The target is a cupin domain-containing protein from Oceanospirillaceae.

Target sequence: MTRIDLIKMEGARVARISLAPGEISPNHYHTEVVENVVCLAGKLEIRFDDSSKTEVLVPGNIYEIKPEEPHFLINLCDSTSEYLLVQKGAYDFVPAQ

Starting nanobody, numbered sequentially rather than by an antibody scheme: QVQLQESGGGLVQPGGSLRLSCSASGSTIIFYQMGWYRQALGKQRELVANISFRGNTLYIDSVKGRFTISRDNAKNMVYLQMNSLKPEDTAVYFCNAMVPDEDDPDIVRYYWGQGTQVTVSS

Here is the predicted structure of the unmutated complex.
Amino acid sequence: MTRIDLIKMEGARVARISLAPGEISPNHYHTEVVENVVCLAGKLEIRFDDSSKTEVLVPGNIYEIKPEEPHFLINLCDSTSEYLLVQKGAYDFVPAQ
Amino acid sequence: QVQLQESGGGLVQPGGSLRLSCSASGSTIIFYQMGWYRQALGKQRELVANISFRGNTLYIDSVKGRFTISRDNAKNMVYLQMNSLKPEDTAVYFCNAMVPDEDDPDIVRYYWGQGTQVTVSS
Repeated sequence: MTRIDLIKMEGARVARISLAPGEISPNHYHTEVVENVVCLAGKLEIRFDDSSKTEVLVPGNIYEIKPEEPHFLINLCDSTSEYLLVQKGAYDFVPAQ
Repeated sequence: QVQLQESGGGLVQPGGSLRLSCSASGSTIIFYQMGWYRQALGKQRELVANISFRGNTLYIDSVKGRFTISRDNAKNMVYLQMNSLKPEDTAVYFCNAMVPDEDDPDIVRYYWGQGTQVTVSS
């Protein structure tokens, strides 16, 4: 997984994230951040830790993750997938469970 | 520095079972996510199973019902029980751990073991 911060300031962060084939992001949540995942390339799945809920994203798809929702992303492609992570609110990173 | 060491690989007949073990050492950091990945010859590494610190599990569809991931937090161990093994399960299996960086909580570090070979063949 690679992360390139495009904006990093109080109350707002924007990053470009790349996942290699078969790679997952860390399972985590934020206490105050509203997070938008924008698929840029490949195919991604968002899984939520404490439910059977999943969301599949292809390029151009956007999904909003609320605060206090443990989640991770998985790359469903045999090639690199990329997404833009848009975060609004007081940033923290809480490892899930 | 975190170090991961796998064990329990080997040669087994189709339908057989193996239990992989992974020990994690070299840090007082809690390993909040640990997992198993595999890489078959000529293929890219793929997720097999993941387990959170509190025991929540994730499996890829091809191993659901056959593989069980578990962990012992007191010993910093993660296990993969593999039942009903098939030839397509043949791969090098890698232990993985995810930890927040001690200096920058915005960074999550991925640690990998050296791998253990699993071969399912008649």

All structures and binding outcomes here are computed predictions, not measurements.

Problem: The starting binder has no reliable pose, so its contacts are unknown. Does replacing Y with R at position 32 (CDR1) and V with L at position 108 (CDR3) weaken or strengthen its predicted grip?

Solution: It weakens it. The variant also lacks a reliable pose, so contacts cannot explain why. The starting design remains the parent.

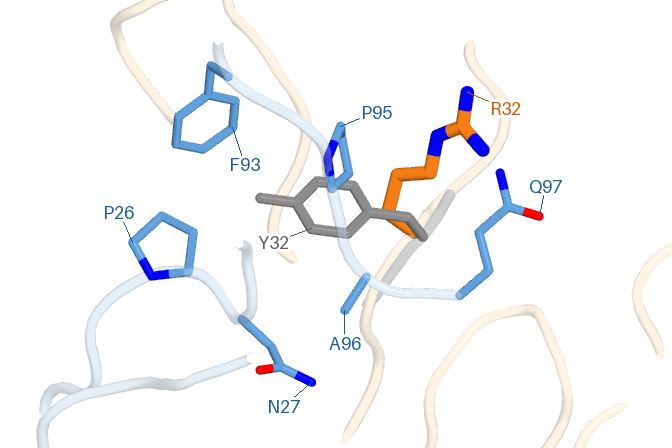
Y to R at binder position 32, with the old side chain gray, the new one orange, and target residues including P26, N27 and F93 blue. Dashes in these pictures mark polar contacts in a single prediction; the text follows the consensus of the predictions, so the two can differ.

Problem: How would Y to P at position 32, with F to P at position 53 (CDR2), change predicted engagement?

Solution: It leaves engagement about the same. There is still no dependable pose to interpret, and the parent stays.

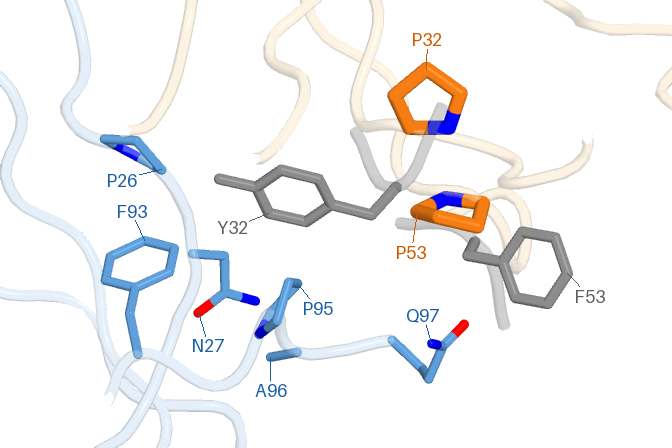
Prolines at binder positions 32 and 53, with target P26, N27, F93 and Q97.

Problem: Would P to L at position 100, in CDR3 of this unplaced binder, strengthen the predicted grip?

Solution: Yes, greatly. A credible pose appears, with L100 against target P26 and F93. Leucine probably suits this nonpolar patch, and removing proline may also free the loop. This variant becomes the parent.

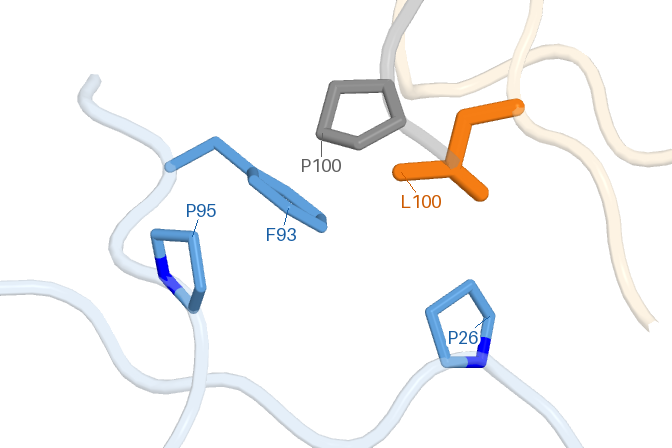
P to L at binder position 100, with target P26, F93 and P95.

Problem: Binder F53 makes no consistent contact with the target. Does F to I at position 53 loosen or tighten the modelled grip?

Solution: It loosens it sharply, and the pose becomes uncertain. The contacts do not explain this, though a β-branched residue might disturb CDR2. The parent stays.

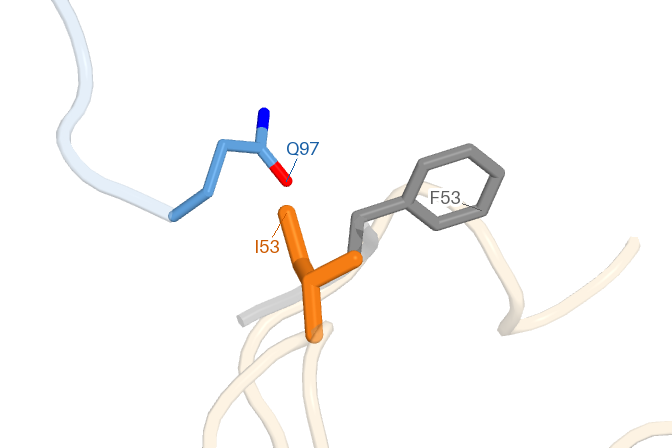
F to I at binder position 53, with target Q97.

Problem: Binder I29, in CDR1, also has no lasting contact. How would I to F at position 29 change predicted engagement?

Solution: Hardly at all. F29 likewise stays off the target, which probably explains the tolerance. The replacement is not kept.

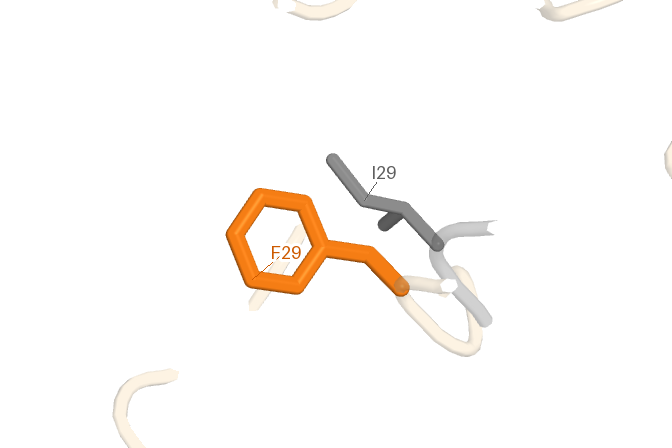
I to F at binder position 29, with no target residue close enough to draw.

Problem: Binder T57 (CDR2) has no regular contact, while Y110 (CDR3) rests against target M1 and E23 and hydrogen-bonds to the I24 backbone. Would T to R at position 57, with Y to P at position 110, strengthen predicted binding?

Solution: No, it weakens it greatly, leaving no reliable pose. Proline offers neither tyrosine's broad ring nor a hydrogen-bond donor, but R57 may share the blame. The parent stays.

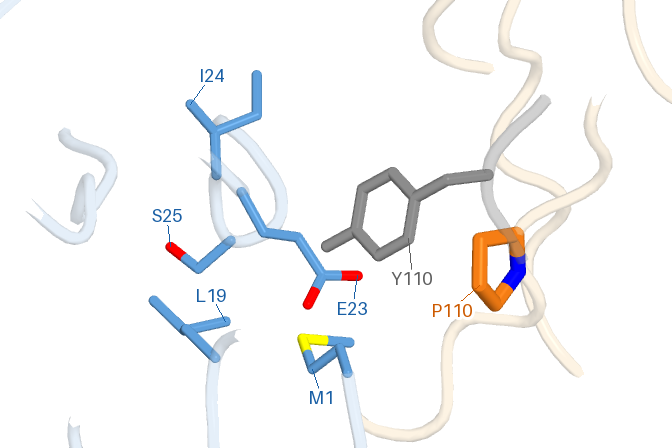
Y to P at binder position 110, with target M1, E23 and I24.

Problem: Binder N56 (CDR2) touches target Q97 and hydrogen-bonds to its backbone, and Y110 lies by target M1, E23 and I24. Does N to D at position 56, with Y to R at position 110, weaken or strengthen the predicted grip?

Solution: It weakens it severely, and the pose is no longer trustworthy. Aspartate loses the amide donor and arginine the aromatic ring, and either could matter. Neither is kept.

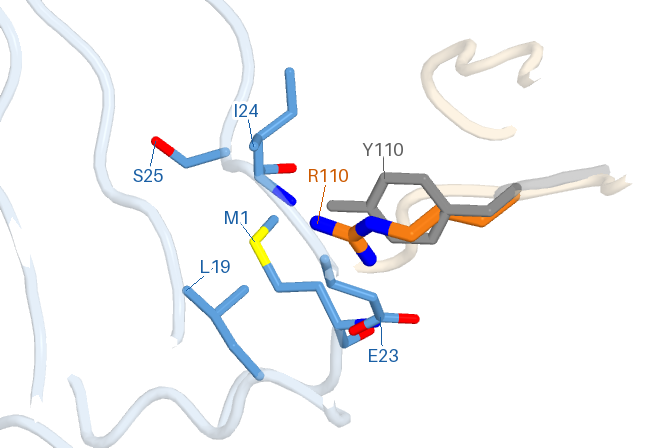
Y to R at binder position 110, laid onto the parent's pose, with target M1, E23 and I24.

Problem: Binder L100 sits against target P26 and F93. How would L to F at position 100 change modelled engagement?

Solution: Engagement falls steeply, and the binder cannot be placed with confidence. Being hydrophobic is apparently not enough, as a rigid ring may fit poorly where leucine fits well. L100 stays.

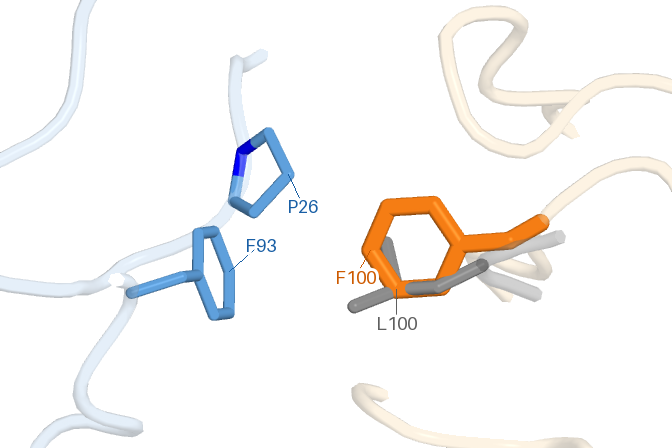
L to F at binder position 100, laid onto the parent's pose, with target P26 and F93.

Problem: In CDR3, M98 touches target I24 and P26. Binder D106 forms salt bridges with target R3 and R13 and a hydrogen bond with Y91. Would M to N at position 98, with D to N at position 106, strengthen the predicted grip?

Solution: No, it becomes far weaker, with no settled pose. One replacement makes a nonpolar contact polar and the other removes the charge facing the arginines, so both are plausible causes. The parent stays.

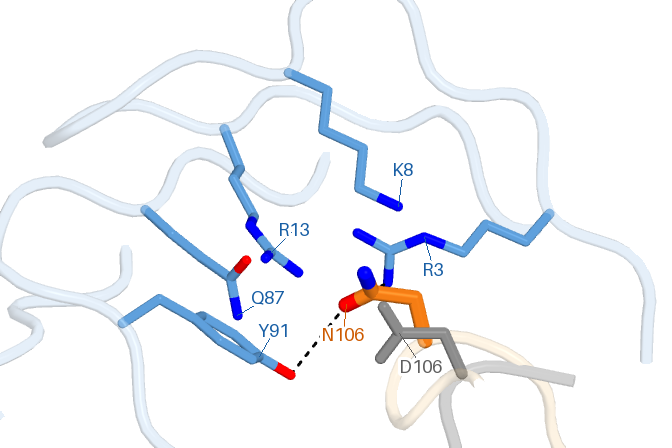
D to N at binder position 106, with target R3, R13 and Y91.

Problem: Binder I107, in CDR3, makes no sustained contact. Does I to F at position 107 weaken or strengthen predicted binding?

Solution: It weakens it greatly, and the pose becomes unreliable. Contacts offer no explanation, though the loop's shape might change. The parent stays.

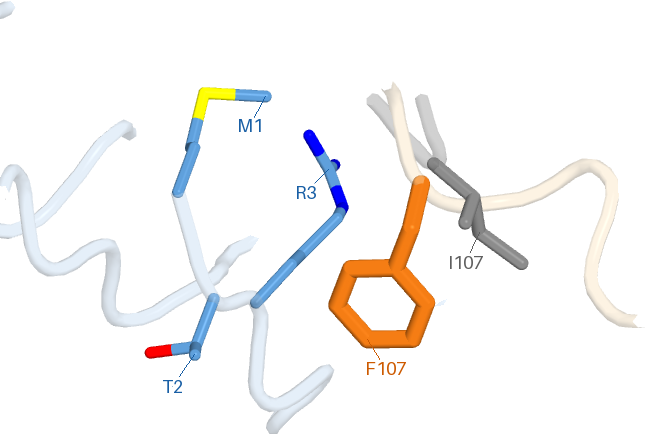
I to F at binder position 107, laid onto the parent's pose, with target M1, T2 and R3.

Problem: Binder N50, in CDR2, leans on target I24. How would N to W at position 50 change predicted engagement?

Solution: It leaves it essentially unchanged. W50 reaches target F72 as well as I24, and binder Q33, L47 and L58 gain contacts. However, binder M98 leaves I24 and binder D104 loses its salt bridge to target K8. Gains and losses seem to cancel, and the parent stays.

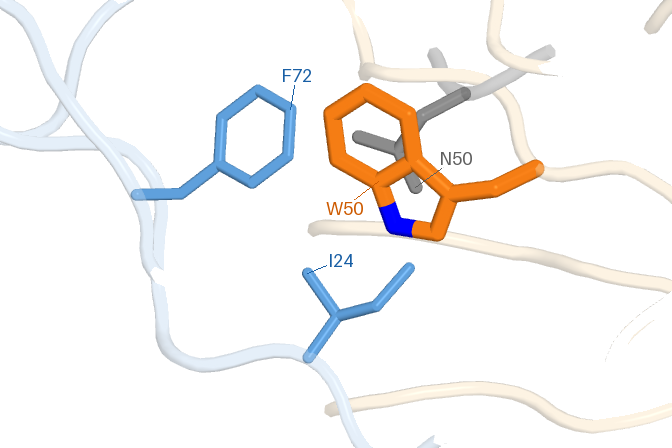
N to W at binder position 50, with target I24 and F72.

Problem: Binder Y32 lies against target P26, F93 and P95 and hydrogen-bonds to the N27 backbone, while binder I107 has no consistent contact. Would Y to N at position 32, with I to F at position 107, strengthen the predicted grip?

Solution: Yes, by a wide margin. N32 touches target P26 and N27, keeps the backbone bond and adds a hydrogen bond to Q97. Binder Q33 shifts its bond from the target's N27 backbone to that of S25. F107 stays off the target and was harmful alone, so the compact amide probably drives the gain, though it may need its partner. Both enter the new parent.

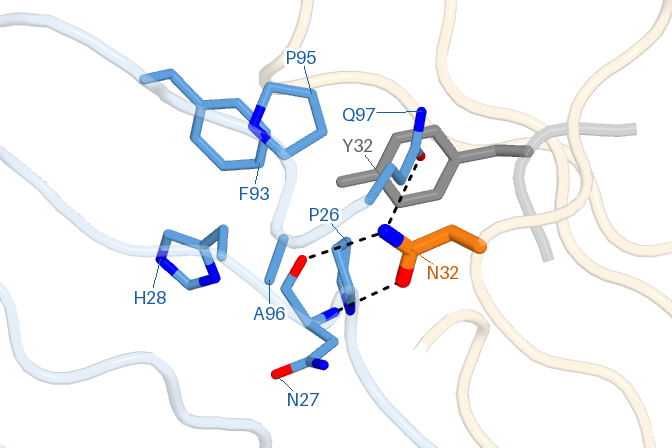
Y to N at binder position 32, with target P26, N27, F93 and Q97.

Problem: Binder N32 bonds to target N27 and Q97, and D106 to target R3, R13 and Y91. Does N to S at position 32, with D to S at position 106, loosen or tighten the modelled grip?

Solution: It loosens it considerably. S32 loses steady contact, and S106 touches target R3 and F93 without the salt bridges or the Y91 bond. Serine seems too short at one site and lacks charge at the other, but the effects cannot be separated. The parent stays.

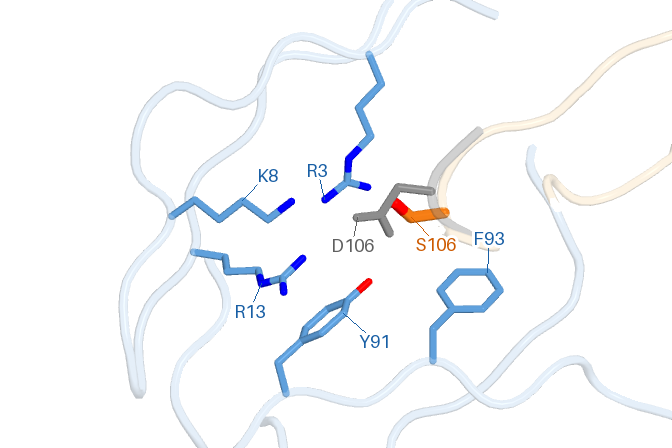
D to S at binder position 106, with target R3, R13, Y91 and F93.

Problem: The backbone of binder T57 now hydrogen-bonds to target R47, and P105 (CDR3) rests on target F93. How would T to W at position 57, with P to I at position 105, change predicted engagement?

Solution: It weakens engagement greatly, leaving the pose in doubt. Tryptophan may crowd CDR2, or CDR3 may need proline's stiffness. Neither replacement is kept.

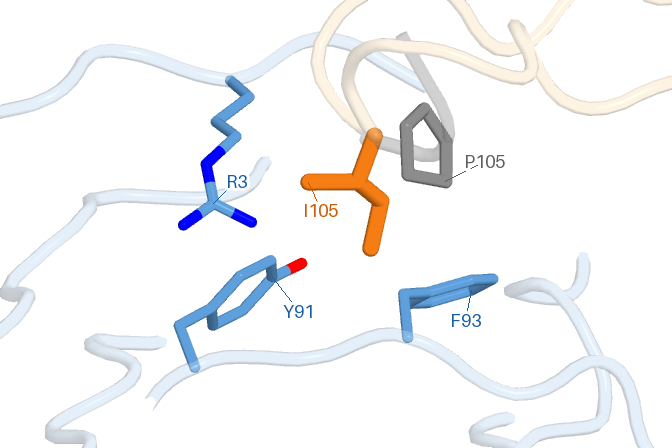
P to I at binder position 105, with target R3, Y91 and F93.

Problem: Binder L58 (CDR2) touches target R47 and I74, and D106 pairs with target R3, R13 and Y91. Would L to Y at position 58, with D to E at position 106, strengthen predicted binding?

Solution: Yes, clearly. Y58 extends its contacts to target L76. E106 preserves the salt bridges and hydrogen bond while lying against target Y91 and F93, although binder L100 leaves F93. Longer reach with the same chemistry at 106, or a broader ring at 58, could explain the gain. Both pass into the new parent.

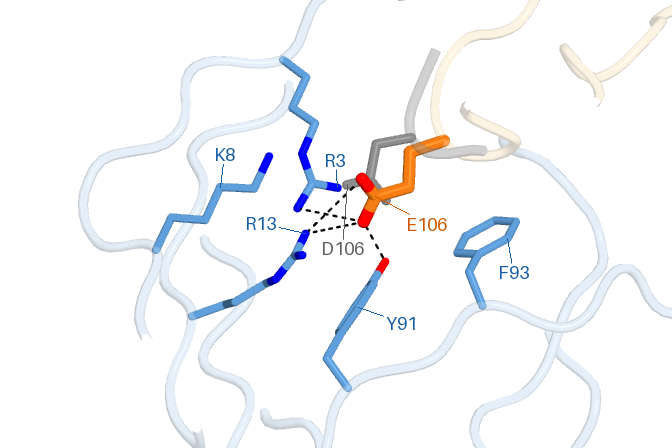
D to E at binder position 106, with target R3, R13, Y91 and F93.

Problem: Binder S52 (CDR2) hydrogen-bonds to target D49, and P105 meets target F93. Does S to R at position 52, with P to F at position 105, weaken or strengthen the predicted grip?

Solution: It weakens it greatly, and no dependable pose remains. Arginine complements D49 in charge but may be too large, and losing proline may again unsettle CDR3. The parent stays.

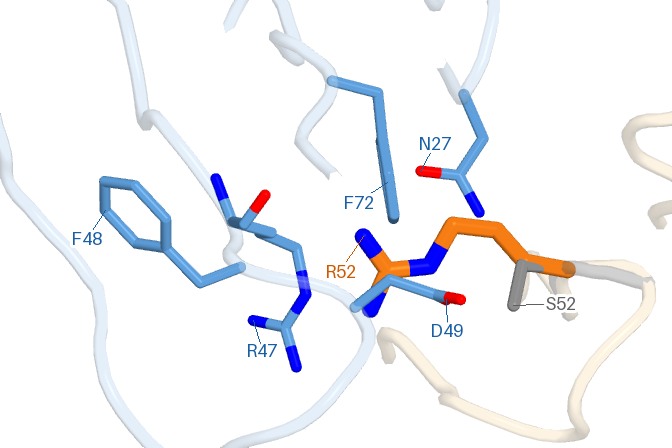
S to R at binder position 52, laid onto the parent's pose, with target R47, D49 and F72.

Problem: Binder F53 now touches target Q97, while Y110 lies against target M1 and E23 and bonds to the I24 backbone. How would F to I at position 53, with Y to K at position 110, change predicted engagement?

Solution: It weakens engagement sharply. I53 still touches Q97, and K110 keeps the backbone bond and forms a salt bridge with E23. However, tyrosine's packing is gone, and binder I30 and N32 lose their contacts with Q97. Since I53 alone hurt an earlier parent, lysine cannot take all the blame. The parent stays.

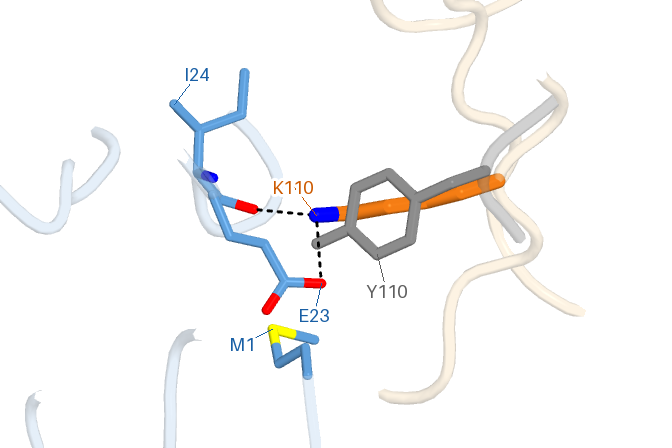
Y to K at binder position 110, with target M1, E23 and I24.

The best design, predicted to bind far better than the start, carries L100, N32, F107, Y58 and E106: QVQLQESGGGLVQPGGSLRLSCSASGSTIIFNQMGWYRQALGKQRELVANISFRGNTYYIDSVKGRFTISRDNAKNMVYLQMNSLKPEDTAVYFCNAMVLDEDDPEFVRYYWGQGTQVTVSS

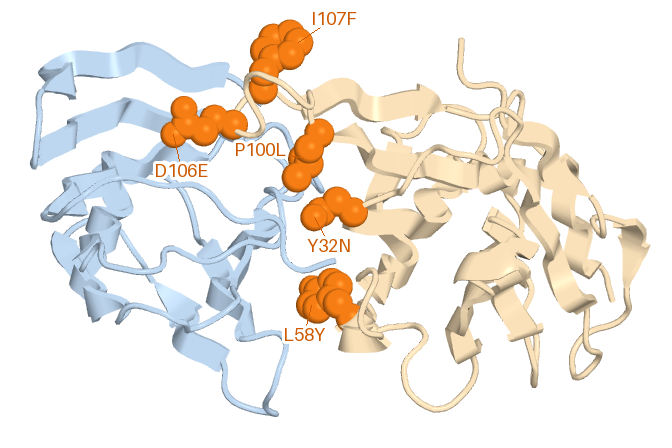
The final complex, with the target pale blue, the binder pale orange and the changed side chains as orange spheres.

What does this target want from a binder? The predictions favor nonpolar cover around target P26, supplied by binder M98, V108 and especially leucine at 100, where proline and phenylalanine fare far worse. They favor a compact amide at 32, bonding to target N27 and Q97, and an acid at 106 facing target R3 and R13. Tyrosines suit position 58, over target R47, I74 and L76, and position 110, beside target M1 and E23. A small hydrogen-bonding residue at 52 meets target D49, and proline at 105 meets target F93. Much of this evidence comes from paired replacements, so individual credit is uncertain.

The predictions argue against neutralizing position 106, giving up P105 or Y110, and putting isoleucine at 53. They also caution against assuming that a residue without target contacts is free to change.